Antibody variants against a Thermotoga DUF234 protein

The target is a DUF234 domain-containing protein from Thermotoga.

Target sequence: MYVCKHCGSAMNKDVEIDIVGIKGNTLYVGECKWSNKKIDVRVLDRLRSKVPYLLKDLQVDNLSVVYYLFSRSGFDGLKETEEVKLVELKDLFR

Starting antibody Fv, numbered sequentially along each chain: VH: QVQLQQPGTELVNPGASLKMSCKTSGYGFTSSLIHWVKQTPGQGLEWIGAIVLFNESSSYSQKFKGKATLTTDTSSSTAYMQLSSLTSEDSAVYYCARDHDNYLDYWGQGTSVTVSS VL: QIVLTQSPSSLAVSVGEKVTLSCKSSQSLYDDDENRNELAWYQQKSGRSPKLLLHWASTRASGVPDRFTGSGSGTDFTLTISSVKAEDLAVYYCQQSDTSHYTFGGGTKLEIK

Predicted structure:
Amino acid sequence: MYVCKHCGSAMNKDVEIDIVGIKGNTLYVGECKWSNKKIDVRVLDRLRSKVPYLLKDLQVDNLSVVYYLFSRSGFDGLKETEEVKLVELKDLFR
Amino acid sequence: QVQLQQPGTELVNPGASLKMSCKTSGYGFTSSLIHWVKQTPGQGLEWIGAIVLFNESSSYSQKFKGKATLTTDTSSSTAYMQLSSLTSEDSAVYYCARDHDNYLDYWGQGTSVTVSS
Amino acid sequence: QIVLTQSPSSLAVSVGEKVTLSCKSSQSLYDDDENRNELAWYQQKSGRSPKLLLHWASTRASGVPDRFTGSGSGTDFTLTISSVKAEDLAVYYCQQSDTSHYTFGGGTKLEIK
Repeated sequence: MYVCKHCGSAMNKDVEIDIVGIKGNTLYVGECKWSNKKIDVRVLDRLRSKVPYLLKDLQVDNLSVVYYLFSRSGFDGLKETEEVKLVELKDLFR
Repeated sequence: QVQLQQPGTELVNPGASLKMSCKTSGYGFTSSLIHWVKQTPGQGLEWIGAIVLFNESSSYSQKFKGKATLTTDTSSSTAYMQLSSLTSEDSAVYYCARDHDNYLDYWGQGTSVTVSS
Repeated sequence: QIVLTQSPSSLAVSVGEKVTLSCKSSQSLYDDDENRNELAWYQQKSGRSPKLLLHWASTRASGVPDRFTGSGSGTDFTLTISSVKAEDLAVYYCQQSDTSHYTFGGGTKLEIK
């Protein structure tokens, strides 16, 4: 697995995803927010809506997707699951 | 074309619970975030909460915590709202609406709920 | 909680007149992350569901006539109807989405004389 920023125009549409990685049959996508605002359900939904364009841009399909959300200021309303991981940025600098 | 289908009218007894549906269709790669809004003549539009269809992440207005419960059925692309312990103050029209990048671009036709005395 | 105050609460105008509706927010709606104001306007005709007119303060939704324009930034926003038509009889709501807890203004009722 690797982490990279993906910025591109899949089918002439601006798509920016902070973290993209593939390991085995799993696509990892992530958003990293350094703002004072908590990450809420809209960030997850927006990240998910970008995945089809990413898959087309990378010319791959049939991957399981895992969503990572990294927040400086925490989370509001988000449910952590096997497919959705919530990480506070302060925990990365221990 | 995007459609949000809601039942038109519900007549219910005080103290009961009511579960209403919002069936979504016409989505390709669009948002799966559904909001619920209450409307009464004296209070205009009141935001109830929102839910992500694919994993049930949700947020609620403080006023509606304990009154409303949002759930989903991903296989049928349907969002649900359950109202508990109904009173006459719950008589209203309830809309579901799709969130697209922080605005509500498609609305259901609304469910008119009447709580009988 | 962000409070939106709309004014006037109602008004009556003749066809062809220019109308200006105000929406004031208790805090700035400018989203520094997205570089836009998170404010939308909706039109609701009697017996119908709300219809999106404008989003991000000034962007018209698809199919909305050019006579509807939005302006403002931060805390003060305006919906302008440059030449009112009879079909514009409705209640107009503003709504903020700067936070995940959306709120609506109280509405402005537009009547046609």

Every structure and every verdict on binding here comes from prediction, not measurement.

1. What does heavy S58Q/S59Y/D101E do to the starting design, our first reference? Heavy S58 makes a backbone-to-backbone hydrogen bond with target G77, heavy S59 has no stable contact, and heavy D101 forms a salt bridge with target R46. Prediction: The variant is computed to be strongly unfavorable. The antibody cannot be placed reliably on the target, so there are no new contacts to explain why.

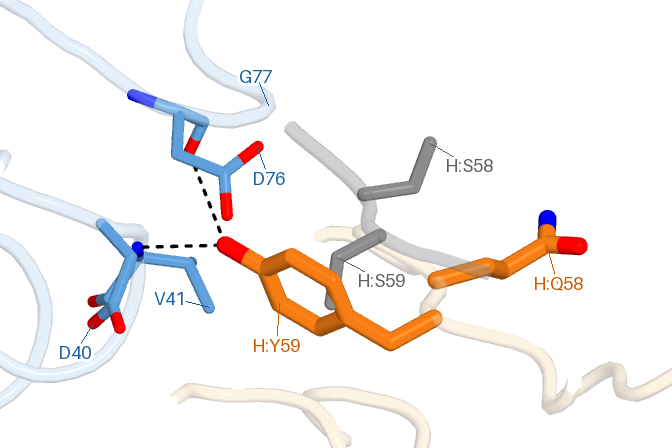
Heavy S58Q/S59Y near target D40, V41, D76 and G77, with old side chains in gray, new ones in orange and target residues in blue. The close-ups each come from a single predicted structure, whose polar contacts are dashed; the text goes by what most predictions agree on, which may be fewer bonds.

2. How does heavy S32G/F54Y fare? Heavy S32 hydrogen-bonds to target D45 through both backbone and side chain, while heavy F54 rests against target L44, R48, Y67 and V84. Prediction: This pair is computed to be unfavorable. Glycine keeps only the backbone bond. Tyrosine touches and hydrogen-bonds to target R48 but leaves the rest of the patch, perhaps because its hydroxyl suits that largely nonpolar surface poorly.

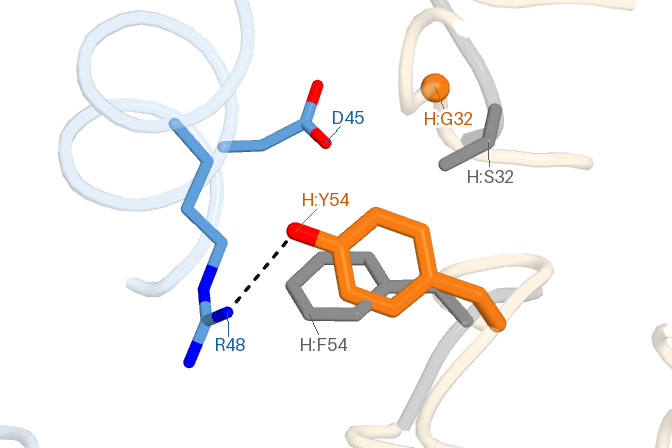
Heavy S32G/F54Y beside target D45 and R48, with the old binder overlaid on the new pose.

3. What about heavy F54M with light S100A? Heavy F54 occupies that same patch, and light S100 touches target D40 and hydrogen-bonds to target D76. Prediction: Computed to be favorable, this variant becomes the reference. Methionine keeps target L44, R48 and Y67, while alanine keeps D40 and gives up the D76 bond. Heavy S32 gains a bond to target R48, and heavy F29 meets target Y53. A flexible nonpolar side chain may let the neighboring loop settle, though either change could be responsible.

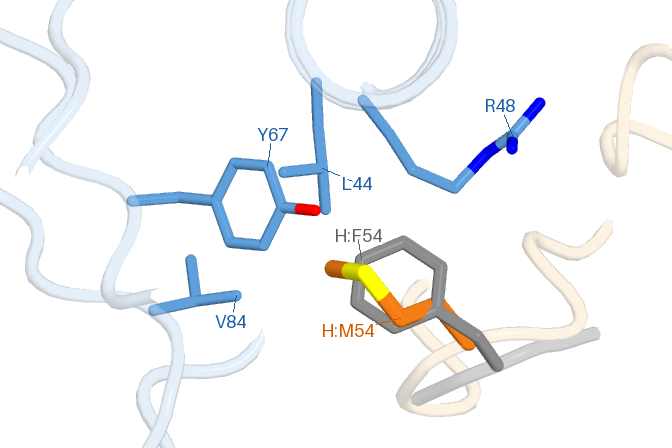
Heavy F54M among target L44, R48, Y67 and V84.

4. Does heavy F29V/S32N help or hurt? Heavy F29 lies against target P52 and Y53, and heavy S32 hydrogen-bonds to target D45 and R48. Prediction: The changes are computed to be favorable and are carried forward. Valine only grazes target R48 and S49, while asparagine bonds to D45 and leans on R48. The loop may fit this target helix better, even though light-chain links to target S35 and K37 disappear.

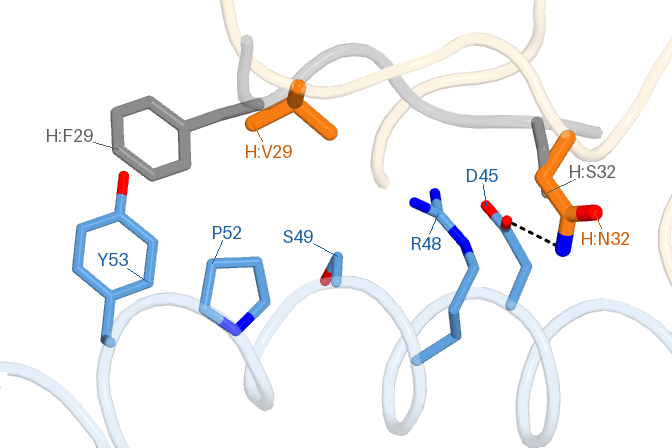
Heavy F29V/S32N with target D45, R48, S49, P52 and Y53.

5. What follows from heavy L33N with light S97Y? Heavy L33 nestles against target V41, R42 and D45, and the backbone of light S97 bonds to target R42. Prediction: The result is computed to be unfavorable. Tyrosine preserves the backbone bond, but asparagine finds no lasting contact and the antibody shifts. Losing leucine's nonpolar fit against the helix is the likelier cause.

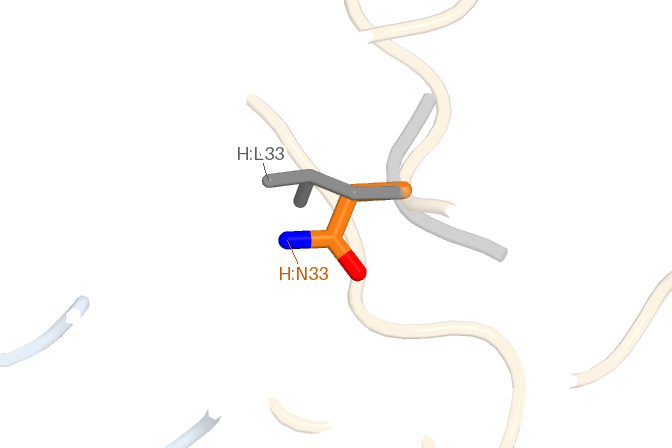
Heavy L33N, with the old binder overlaid on the new pose and no target residue near enough to draw.

6. How does heavy V52S/S58D/D101G compare? Heavy V52 touches target V41, heavy S58 bonds to the backbone of target G77, and heavy D101 pairs with target R46. Prediction: Together they are computed to be unfavorable. The antibody moves, and serine bonds to target D45, while aspartate merely brushes V41 and glycine R46. The new polar contacts apparently do not repay the lost packing, backbone bond and salt bridge.

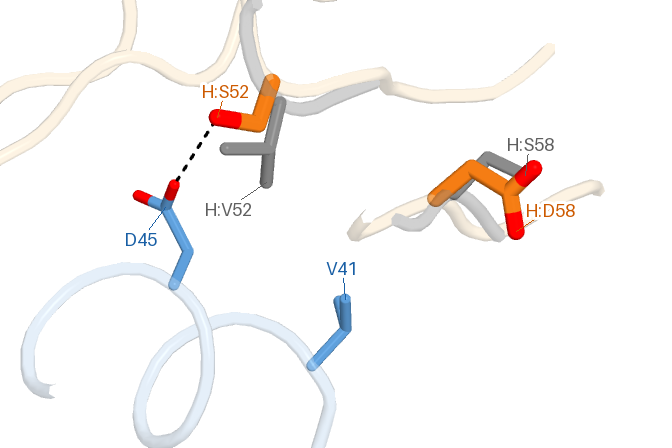
Heavy V52S/S58D near target V41 and D45, with the old binder superimposed on the new pose.

7. What happens with heavy E56R and light S97G? Heavy E56 scarcely reaches target K79, and light S97 bonds through its backbone to target R42. Prediction: This variant is computed to be strongly unfavorable. Both contacts persist, but heavy D101 loses target R46 and heavy N55 loses target T81. Arginine near a lysine, or a loop loosened by glycine, could be costly, but the local contacts do not explain so large a drop.

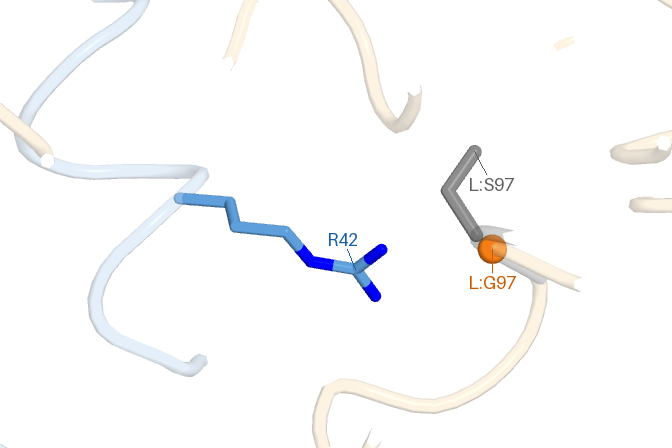
Light S97G beside target R42.

8. Where does heavy D101N with light D98E/Y102I lead? Heavy D101 pairs with target R46, while light D98 skims target R42 and light Y102 lies against it. Prediction: The combination is computed to be unfavorable. Glutamate gains a salt bridge to target K37 and a backbone bond to R42, but neither asparagine nor isoleucine holds a contact. The losses at the target's arginines seem to outweigh that gain.

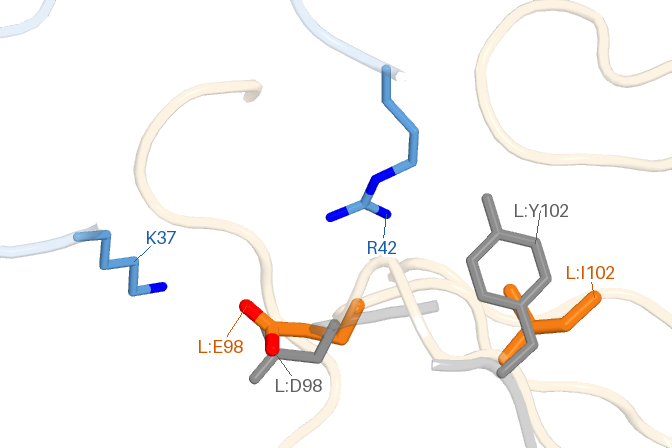
Light D98E/Y102I with target K37 and R42.

9. What is the effect of heavy L33G with light R36Y/Y102F? Heavy L33 covers target V41, R42 and D45, light R36 sits near the like charge of target R46, and light Y102 rests on target R42. Prediction: The effect is computed to be strongly unfavorable. Glycine and tyrosine make no stable contact, phenylalanine hardly reaches target R42, and the pose changes. Any relief of repulsion is probably small beside the lost packing.

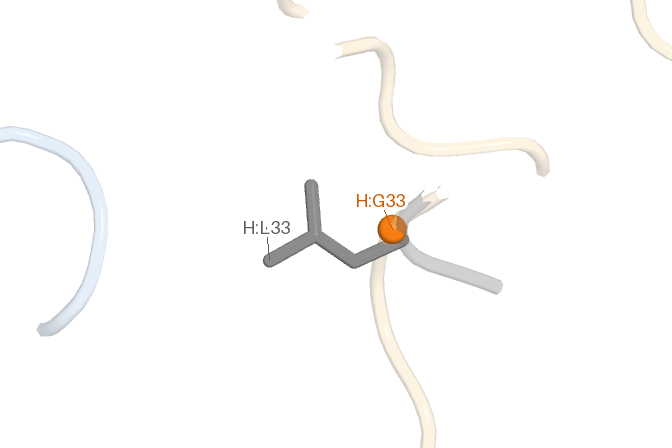
Heavy L33G, with the old binder laid over the new pose and no target residue in drawing range.

10. How does heavy T30S/N55D turn out? Heavy T30 hydrogen-bonds to target R48, while heavy N55 bonds to the backbone of target K79 and touches target T81. Prediction: These chemically modest changes are computed to be strongly unfavorable. Serine lets go of target R48, and aspartate forms a salt bridge with it. Heavy S57 also loses target L78 and K79, suggesting that the new charge draws its loop away from useful contacts.

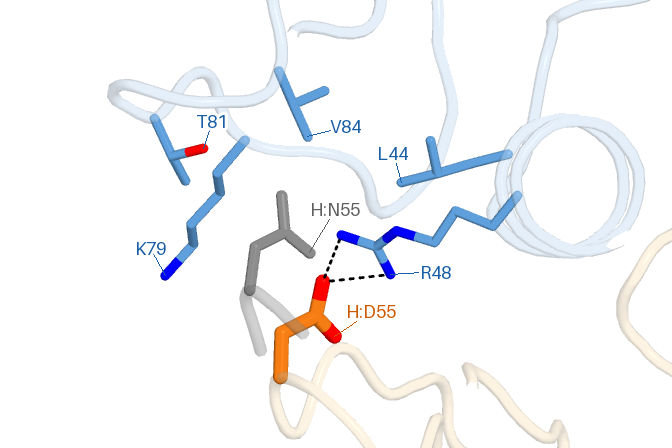
Heavy N55D among target L44, R48, K79, T81 and V84.

11. What comes of heavy M54I/D101T with light E34P? Heavy M54 contacts target L44, R48 and Y67, and both acidic residues form salt bridges with target R46. Prediction: The set is computed to be strongly unfavorable. Isoleucine leaves the patch, threonine only brushes target R46, and proline grazes target K33. Branched isoleucine may lack methionine's reach, although the missing salt bridges could matter as much.

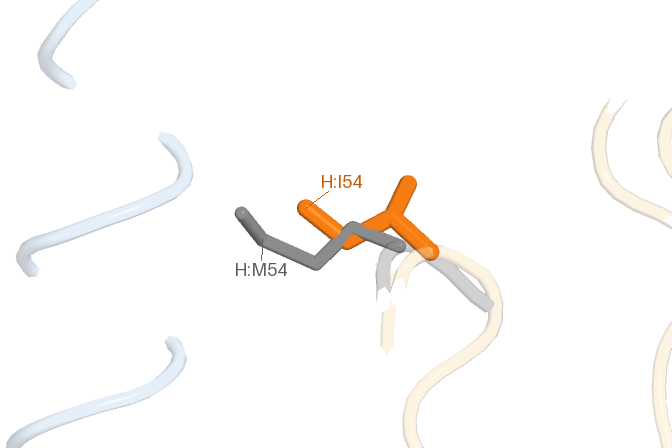
Heavy M54I, with the old binder overlaid on the new pose and no target residue close enough to show.

12. What does heavy V29T/N102P do? Heavy V29 lightly touches target R48 and S49, and heavy N102 sits against target R42. Prediction: It is computed to be strongly unfavorable. Threonine remains marginal, proline loses target R42, and light E34 loses its salt bridge to target R46. Proline restricts the backbone and may distort the third heavy-chain binding loop.

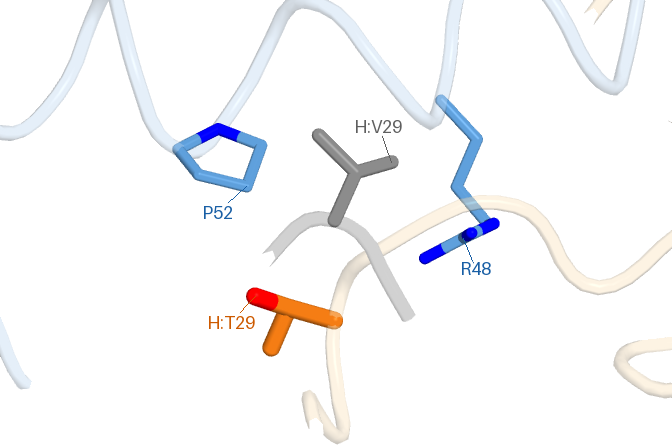
Heavy V29T near target R48 and P52, with the old binder superimposed on the new pose.

13. How about heavy L33F/M54H with light E34D? Heavy L33 meets target V41, R42 and D45, heavy M54 meets target L44, R48 and Y67, and light E34 pairs with target R46. Prediction: Against the reference, this is computed to be unfavorable. In a shifted pose, phenylalanine loses target V41, histidine has no lasting partner, and aspartate pairs with target K33 instead. These rings may fit the helix less well than the side chains they replace.

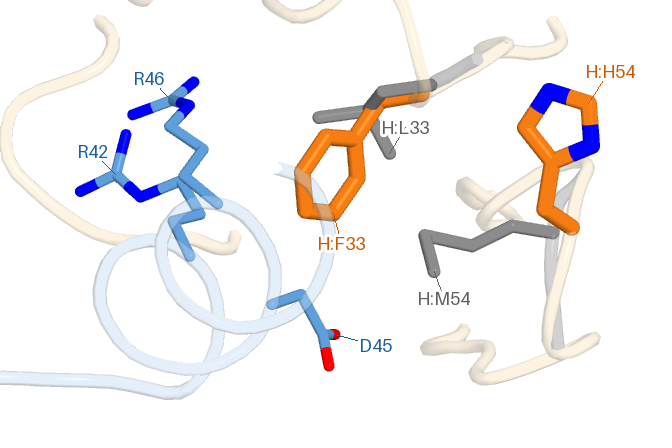
Heavy L33F/M54H with target R42, D45 and R46, the old binder laid over the new pose.

14. Does heavy S59T/D101N with light H101R help or hurt? Neither heavy S59 nor light H101 has a stable contact, while heavy D101 pairs with target R46. Prediction: The variant is computed to be favorable and becomes the reference. Arginine forms a salt bridge with target D76, threonine skims V41, D76 and G77, and asparagine just reaches R46. Light-chain links to target S35 and K37 return. The new charge pair plausibly steadies the light chain, though it is not tested alone.

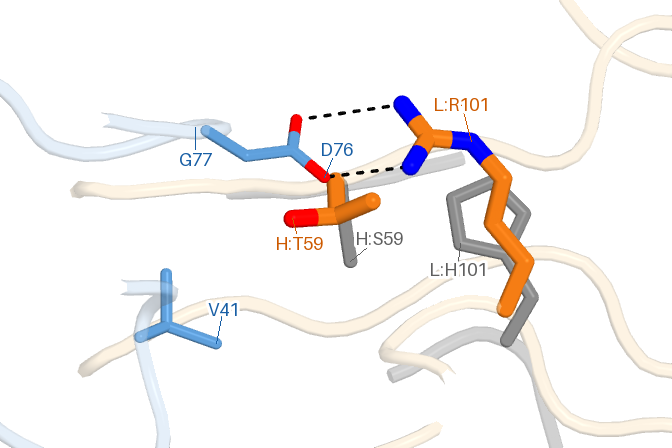
Heavy S59T and light H101R near target V41, D76 and G77.

15. What happens with heavy D99R and light Y102D? Heavy D99 grazes target R42 and D45, and light Y102 lies against target R42. Prediction: The pair is computed to be strongly unfavorable. No reliable pose emerges, so contacts cannot supply a reason. Adding positive charge near target R42 while removing its aromatic neighbor is one possibility.

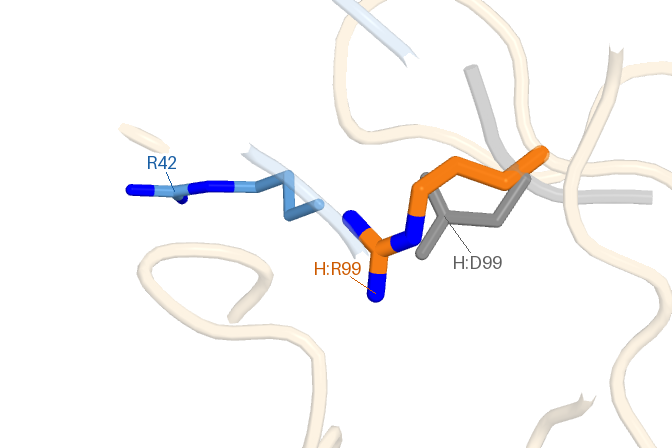
Heavy D99R beside target R42.

16. How does heavy V29I/L33Y/N101K fare? Heavy V29 brushes target S49, heavy L33 covers target V41, R42 and D45, and heavy N101 skims target R46. Prediction: These changes are computed to be unfavorable. Tyrosine bonds to target D45 but loses V41, and isoleucine and lysine hold no contact. The antibody shifts and heavy N32 loses target D45 and R48, perhaps because the larger ring displaces the loop.

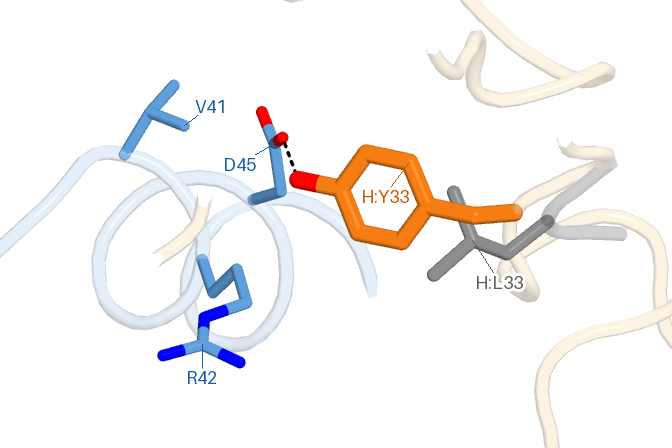
Heavy L33Y with target V41, R42 and D45, the old binder overlaid on the new pose.

17. What about heavy Y103F with light D98L? Heavy Y103 has no stable contact, and light D98 forms a salt bridge with target K37. Prediction: The variant is computed to be about neutral, so the reference stays. Leucine bonds through its backbone to target R42. Light D33 trades target S35 for a salt bridge with K37, which may make up for the lost one.

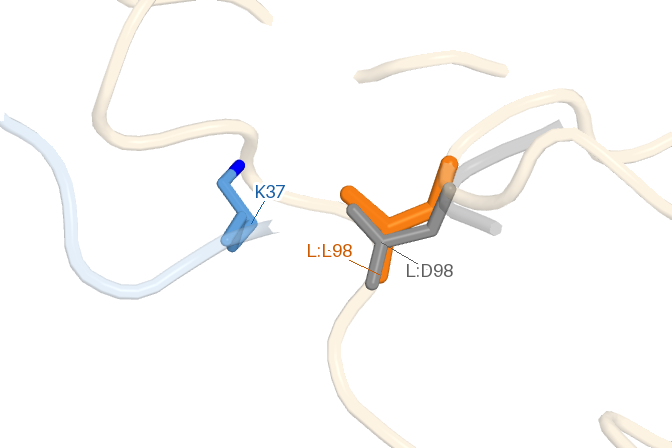
Light D98L near target K37.

The best design is variant 14, carrying heavy F29V/S32N/F54M/S59T/D101N and light S100A/H101R. It is computed to be far more favorable than the start, with a confidently predicted interface.

Final sequence: VH: QVQLQQPGTELVNPGASLKMSCKTSGYGVTSNLIHWVKQTPGQGLEWIGAIVLMNESSTYSQKFKGKATLTTDTSSSTAYMQLSSLTSEDSAVYYCARDHNNYLDYWGQGTSVTVSS VL: QIVLTQSPSSLAVSVGEKVTLSCKSSQSLYDDDENRNELAWYQQKSGRSPKLLLHWASTRASGVPDRFTGSGSGTDFTLTISSVKAEDLAVYYCQQSDTARYTFGGGTKLEIK

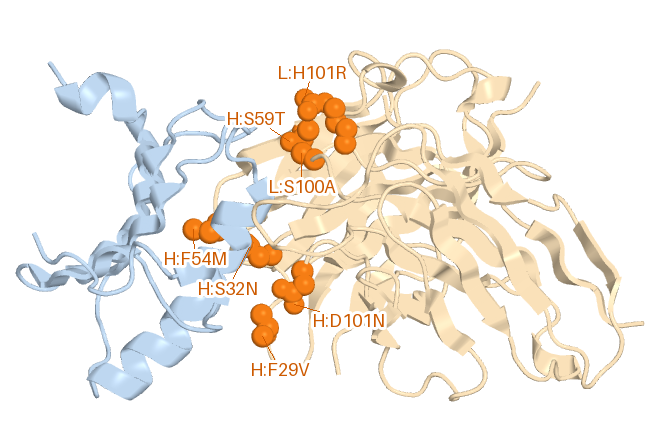
The final complex, with the target in pale blue, the binder in pale orange and side chains that differ from the start as orange spheres.

What does this target want from a binder? The predictions favor a close fit along its helix from V41 to S49. That means leucine at heavy 33 and valine at heavy 52 against target V41, and flexible, nonpolar methionine at heavy 54 against target L44, R48 and Y67. Small polar side chains, heavy T30 and N32, supply hydrogen bonds to target R48 and D45, while heavy N102 and aromatic light Y102 rest against target R42.

Around that core, the predictions favor neutral hydrogen-bonding residues at heavy 55, 57 and 58 along the backbone of target G77 to K79. They also favor complementary charges: light R101 for target D76, light E34 for target R46, and an acidic light-chain residue near target K37. The salt bridges from heavy 101 and light 98 appear dispensable.

The predictions argue against asparagine, glycine or aromatic rings at heavy 33, all of which accompany a shifted pose. They also disfavor variants with tyrosine, isoleucine or histidine at heavy 54, aspartate at heavy 55, proline at heavy 102, or a replacement for light Y102. Because every variant combines changes, each of these preferences remains an inference.